How can a small helical binder hold a surface where greasy side chains lie among charged ones? The target, a DUF3572 domain-containing protein from Hyphomicrobiaceae, presents helices that mix leucines and alanines with acidic and basic residues. The starting binder has 66 residues and meets it with two helices. All structures and effects here are computed, and none has been confirmed by experiment.

Target: MSRLKPERITSDNAEAIALEALGFLADDPQRLSRFLSLTGMEPVHLRATAKTREFQDAVLEYMLGDESLLLMFCQDAGIDPMAIASAHALLNGNR

Starting binder: MSRRRIIRAYRRLIRRIAEALVELAREPVSSEESRRHKAELYEAMSIIREILMEALEEEERELRAS

Modelled complex:
Amino acid sequence: MSRLKPERITSDNAEAIALEALGFLADDPQRLSRFLSLTGMEPVHLRATAKTREFQDAVLEYMLGDESLLLMFCQDAGIDPMAIASAHALLNGNR
Amino acid sequence: MSRRRIIRAYRRLIRRIAEALVELAREPVSSEESRRHKAELYEAMSIIREILMEALEEEERELRAS
Repeated sequence: MSRLKPERITSDNAEAIALEALGFLADDPQRLSRFLSLTGMEPVHLRATAKTREFQDAVLEYMLGDESLLLMFCQDAGIDPMAIASAHALLNGNR
Repeated sequence: MSRRRIIRAYRRLIRRIAEALVELAREPVSSEESRRHKAELYEAMSIIREILMEALEEEERELRAS
């Protein structure tokens, strides 16, 4: 995974990348807390929507808006930063 | 193949969250404000873990049905 050539991003790859990004945030609860606060993912909202797709979309958008965080995640995961943008576009557009 | 990749990603994420919850629970608190913040974060992370476990179960069911 982490050392593959930057190839086409598919819905499978995009979903897996989003889950890895969420895991990167979860490894540091302070970082995760900030993400949840800034994206409005409070316990009431989490229970009501209950869909992983919203997390996947939100975490990629969040990272794309924070270059320092994005680069740290990509270095940790061995993922090309351009793949993050492609994954986000695919999950949102899905066309 | 692609479903197995997604299943592995869910399992890894769930494990990372479970480990983070243990670490958070062990963290000492120095004020009532910090205690409330820690409790709220713990609740949010627990709900996220539950959501992910349900998603994993569905993926596993679909893999078995294929």

Each mutant is built on, and compared with, the parent, meaning the best design so far. Mutations always refer to the binder.

What happens to affinity when E43->P is introduced?

Prediction: Affinity rises. The second helix gives up packing on target P43 and a salt bridge to target R47, and the proline makes no lasting contact. The binder shifts, however, bringing its R5 to target E20 and the A77 backbone, which may explain the gain. This mutant becomes the parent.

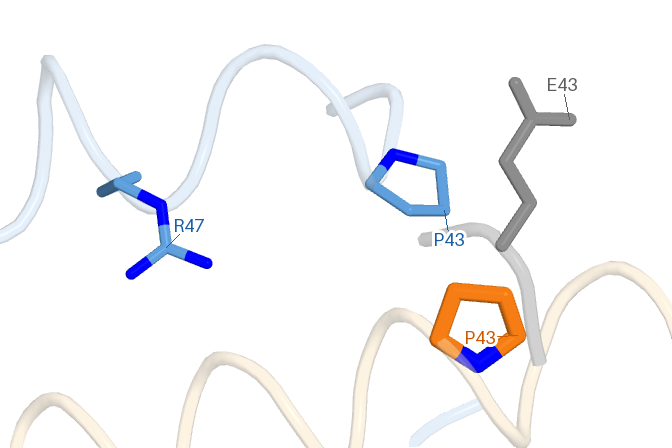
E43->P near target P43 and R47, with the old side chain gray, the new one orange and target residues blue. The close-ups each come from a single predicted structure, whose polar contacts are dashed; the text follows the consensus of the predictions, so the two can differ.

Does L13->F + I48->R + I51->P improve, impair or maintain binding?

Prediction: It likely impairs binding severely, and no reliable pose emerges. Binder I48 had nestled against target L22, A26, L32 and L46, an awkward place for a charge, while proline could disrupt the second helix. Neither cause is isolated.

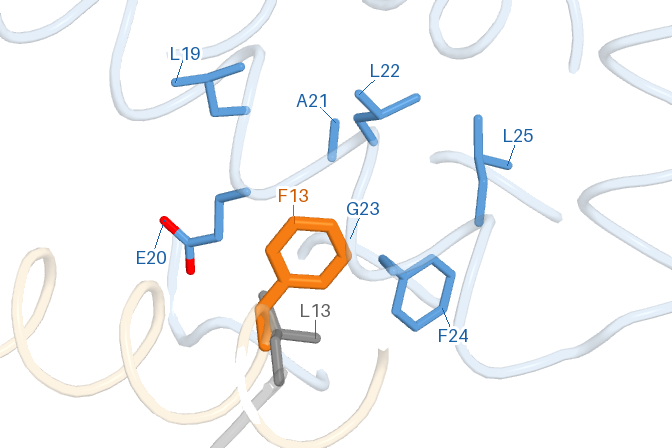
L13->F overlaid on the parent's pose, beside target L19 through L25.

Weaker or stronger: the binder with A9->G?

Prediction: Neither. Removing this methyl group from the first helix leaves only a glancing contact with target E20, so that packing seems to matter little.

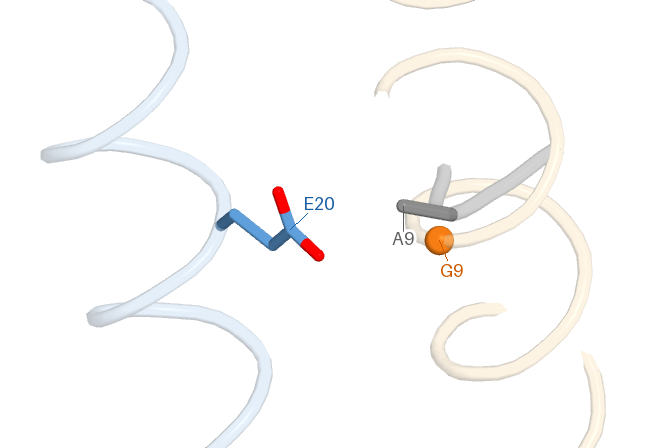
A9->G beside target E20.

True or false: R12->H + R16->K + E50->K changes binding very little?

Prediction: False; binding deteriorates sharply. Binder residues 12 and 16 both lose target D76, though both contact D27, and K50 cannot keep the salt bridge to target R47. The pose shifts, perhaps because several polar links break together.

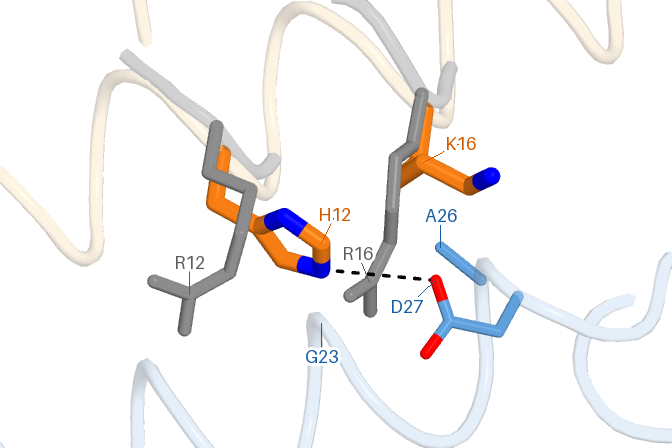
R16->K and R12->H near target G23, A26 and D27, with the parent overlaid on the new pose.

How does affinity respond to L41->V + M45->I + I48->H?

Prediction: Affinity falls steeply, with no dependable pose. All three original side chains touched target L32 from the second helix. Two beta-branched replacements and a polar histidine may fit this greasy patch poorly.

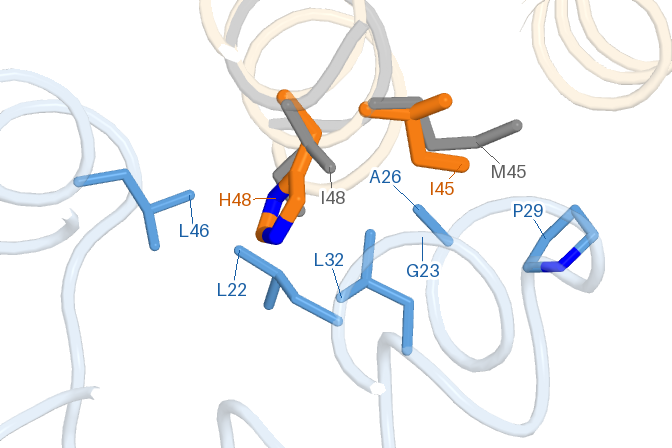
I48->H and M45->I overlaid on the parent's pose, near target L22, A26, P29, L32 and L46.

Is I6->T + L13->F + L41->Y likely to improve, impair or maintain binding?

Prediction: It likely impairs binding. Binder F13 adds contacts with target F24, F73 and A77, but T6 only grazes target A16, and Y41 loses target L32 while hydrogen-bonding to S33. The lost nonpolar packing may outweigh the additions.

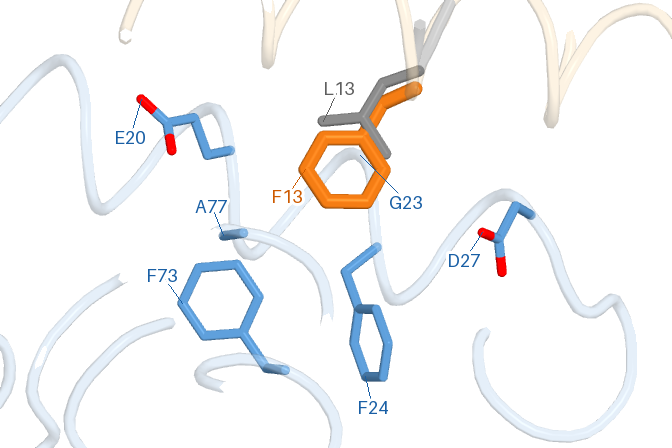
L13->F among target E20, G23, F24, F73 and A77.

Weaker or stronger: the binder with R5->K + A20->I + E50->D?

Prediction: Weaker. Binder D50 keeps the bridge to target R47, and I20 adds target P29. But K5 trades arginine's links to target E20, A77 and I79 for one hydrogen bond to the G78 backbone, a plausible cost of losing the branched, multi-donor tip.

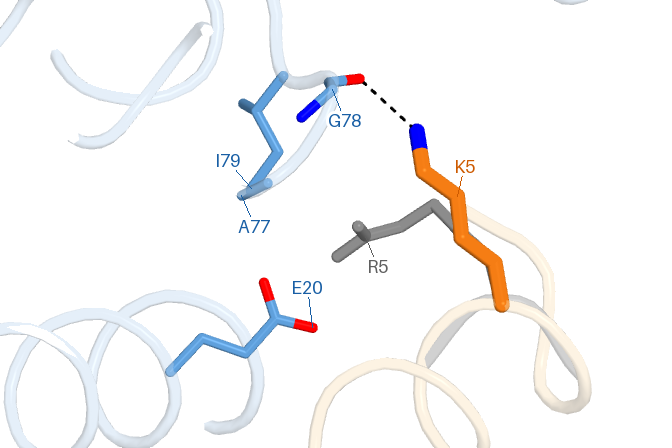
R5->K near target E20, A77, G78 and I79.

True or false: M1->L + R12->H + E50->F leaves binding nearly unchanged?

Prediction: False; binding deteriorates greatly. Packing on target E7, I17 and I79 disappears, along with the hydrogen bond to target D76 and the bridge to R47. None of the replacements holds a contact, and their shares of the loss are unknown.

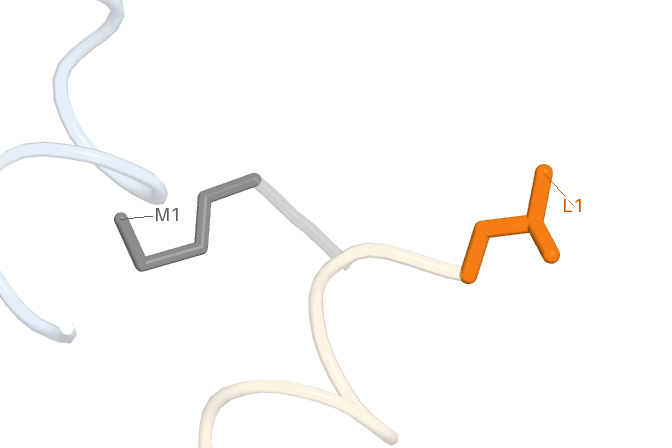
M1->L, with the parent overlaid on the new pose and no target residue close enough to draw.

What happens to affinity with L13->Y + P43->E + I48->V?

Prediction: Affinity rises. Binder Y13 keeps leucine's packing on target E20 and G23, adds F24 and hydrogen-bonds to D76, so a ring with a hydroxyl seems suited to this mixed surface. The restored E43 touches target P43, while the smaller V48 keeps only target L22 and A26. Credit cannot be divided, and all three pass into the new parent.

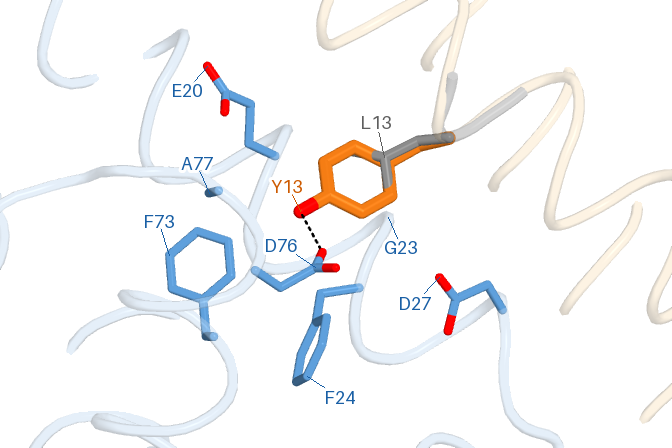
L13->Y among target E20, G23, F24 and D76.

Does M1->W + I17->R + E58->A improve, impair or maintain binding?

Prediction: It likely impairs binding badly. Binder W1 touches more of the target and R17 bridges to target D27, although the backbone bond to target E7 and the bridge to K51 are lost. The contacts do not readily explain so large a drop.

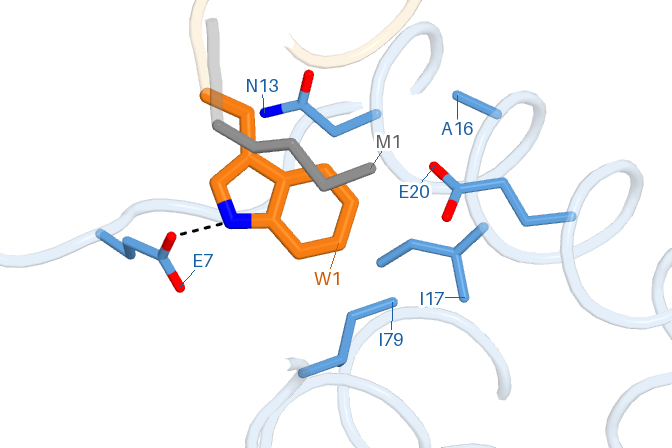
M1->W near target E7, N13, I17 and I79.

Weaker or stronger: the binder with A9->S?

Prediction: Neither. Serine adds a hydrogen bond to target E20, perhaps merely replacing one that water would supply.

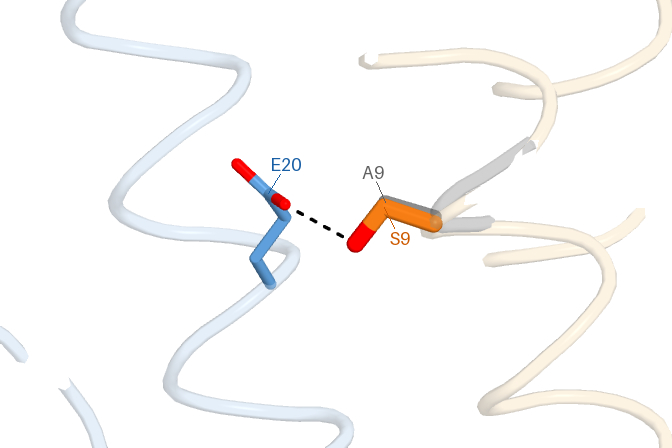
A9->S beside target E20.

True or false: A44->G + E50->I + E58->D changes binding very little?

Prediction: True. Binder G44 only brushes target P43, I50 packs against target R47 instead of pairing with its charge, and D58 still bridges to target K51. The R47 salt bridge therefore looks dispensable.

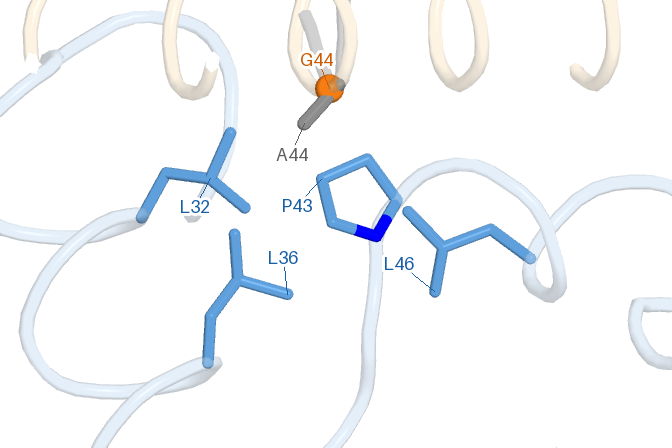
A44->G near target L32, L36, P43 and L46.

How does affinity respond to M45->F?

Prediction: Affinity falls sharply. The ring keeps methionine's contacts with target P29 and L32 and adds A26 and D28, so lost packing is not the explanation. A rigid ring may crowd a spot that flexible methionine fits.

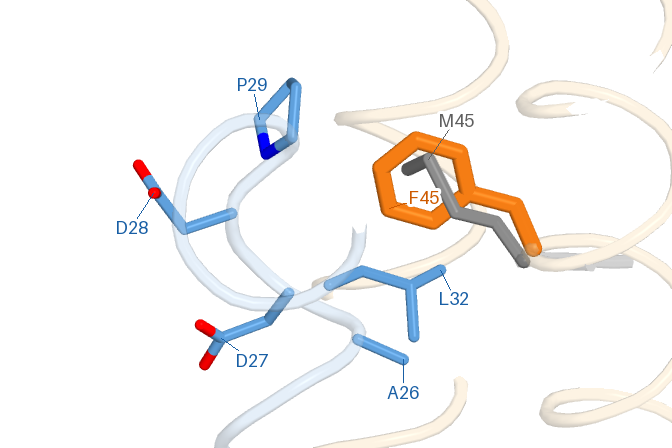
M45->F against target A26, D28, P29 and L32.

Is E40->M + V48->I + E58->R likely to improve, impair or maintain binding?

Prediction: It likely maintains binding. Binder M40 packs on target L36 and P43, I48 regains target L32 and L46, and R58 pairs with target E15. The extra packing brings no net benefit.

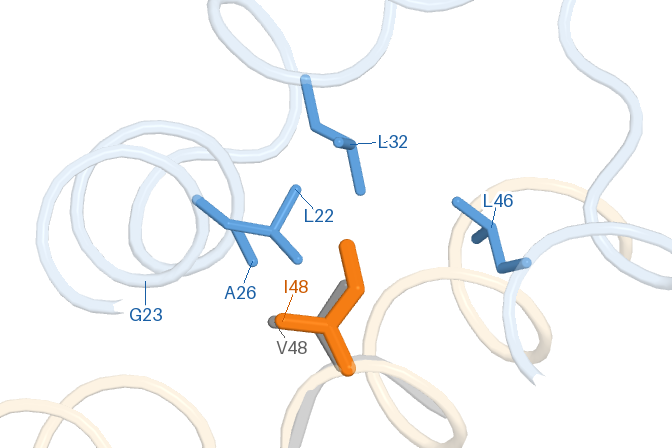
V48->I near target L22, A26, L32 and L46.

Weaker or stronger: the binder with E58->R alone?

Prediction: Neither. Late in the second helix, the reversed charge swaps a salt bridge with target K51 for one with E15, while remaining near the like-charged K51.

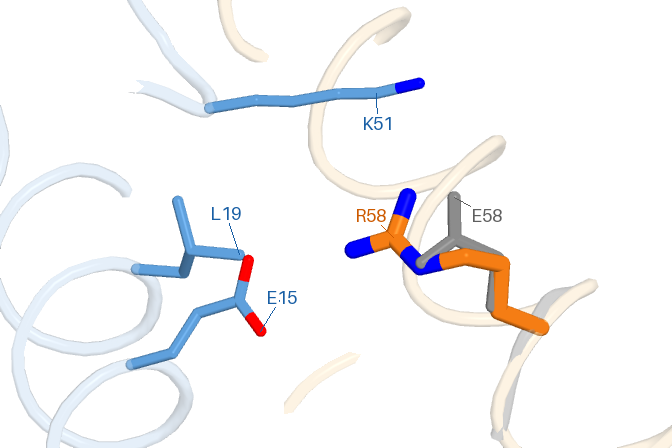
E58->R near target E15, L19 and K51.

True or false: E58->A changes binding very little?

Prediction: True. The bridge to target K51 vanishes without apparent cost. This suggests that M1->W, I17->R or both caused the earlier drop in the mutant sharing this mutation.

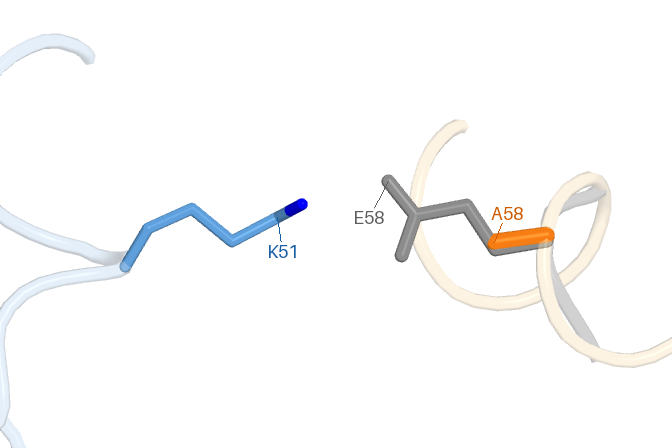
E58->A near target K51.

What happens to affinity when R12->N is introduced?

Prediction: Affinity holds steady. The shorter asparagine loses both the salt bridge and the backbone hydrogen bond to target D76. Binder Y13 and R16 also engage that aspartate in the parent and may suffice.

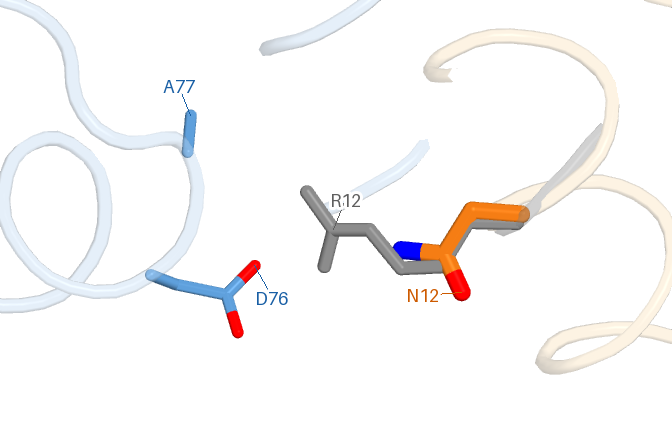
R12->N near target D76 and A77.

Does V48->L + I51->Y + L52->T improve, impair or maintain binding?

Prediction: It likely impairs binding severely. Binder L48 leaves target L22 and A26 for L36, L46 and F55, Y51 loses target L46, and T52 lets go of target L19. The whole binder shifts, suggesting that these side chains together set how the second helix sits.

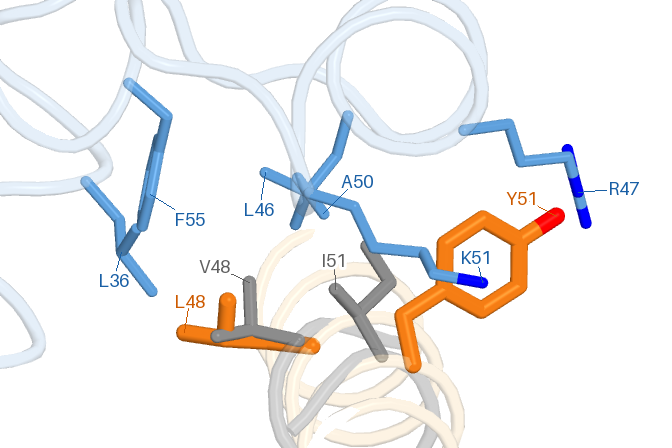
V48->L and I51->Y near target L36, L46, R47, A50, K51 and F55, with the parent overlaid on the new pose.

Weaker or stronger: the binder with I6->V?

Prediction: Neither. Valine still packs on target A16, so the extra carbon appears unnecessary, even though binder Y10 loses its own contact there.

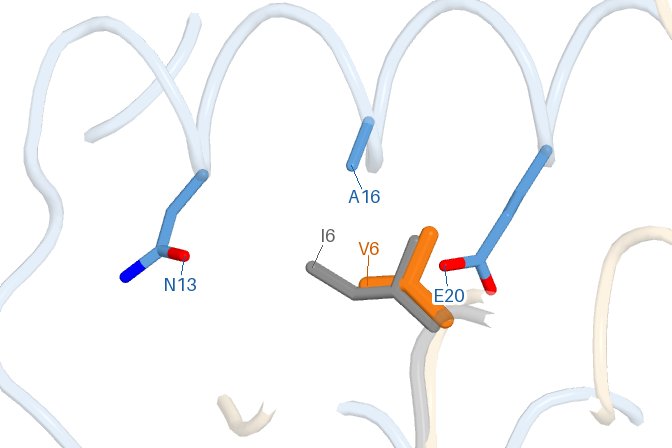
I6->V near target N13, A16 and E20.

The best design overall comes from L13->Y + P43->E + I48->V. With position 43 back to glutamate, it differs from the start only by L13->Y + I48->V, and its predicted binding is far better, with a confidently modelled interface.

Final binder: MSRRRIIRAYRRYIRRIAEALVELAREPVSSEESRRHKAELYEAMSIVREILMEALEEEERELRAS

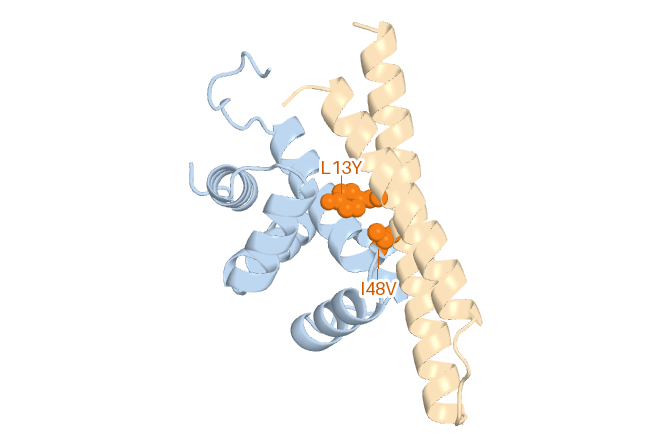
The final complex, with the target pale blue, the binder pale orange and side chains that differ from the start as orange spheres.

What does this target want? On the binder's first helix, the predictions favor tyrosine at 13, packing on target G23 and F24 and bonding to D76, flanked by R5 and R16 facing the target's acidic E20, D27 and D76. On the second helix they favor moderately sized nonpolar side chains: methionine at 45 against target P29 and L32, valine or isoleucine at 48 against L22 and A26, and I51 and L52 against L46 and L19. Apart from position 45, these preferences rest on combined mutations and modelled contacts.

Binder positions 9 and 58 accept every single substitution tried, 6 accepts valine and 12 accepts asparagine. The predictions argue against phenylalanine at 45 and, less certainly, against charge, polarity or proline in the second helix's nonpolar face. Additional contacts alone do not reliably improve predicted binding.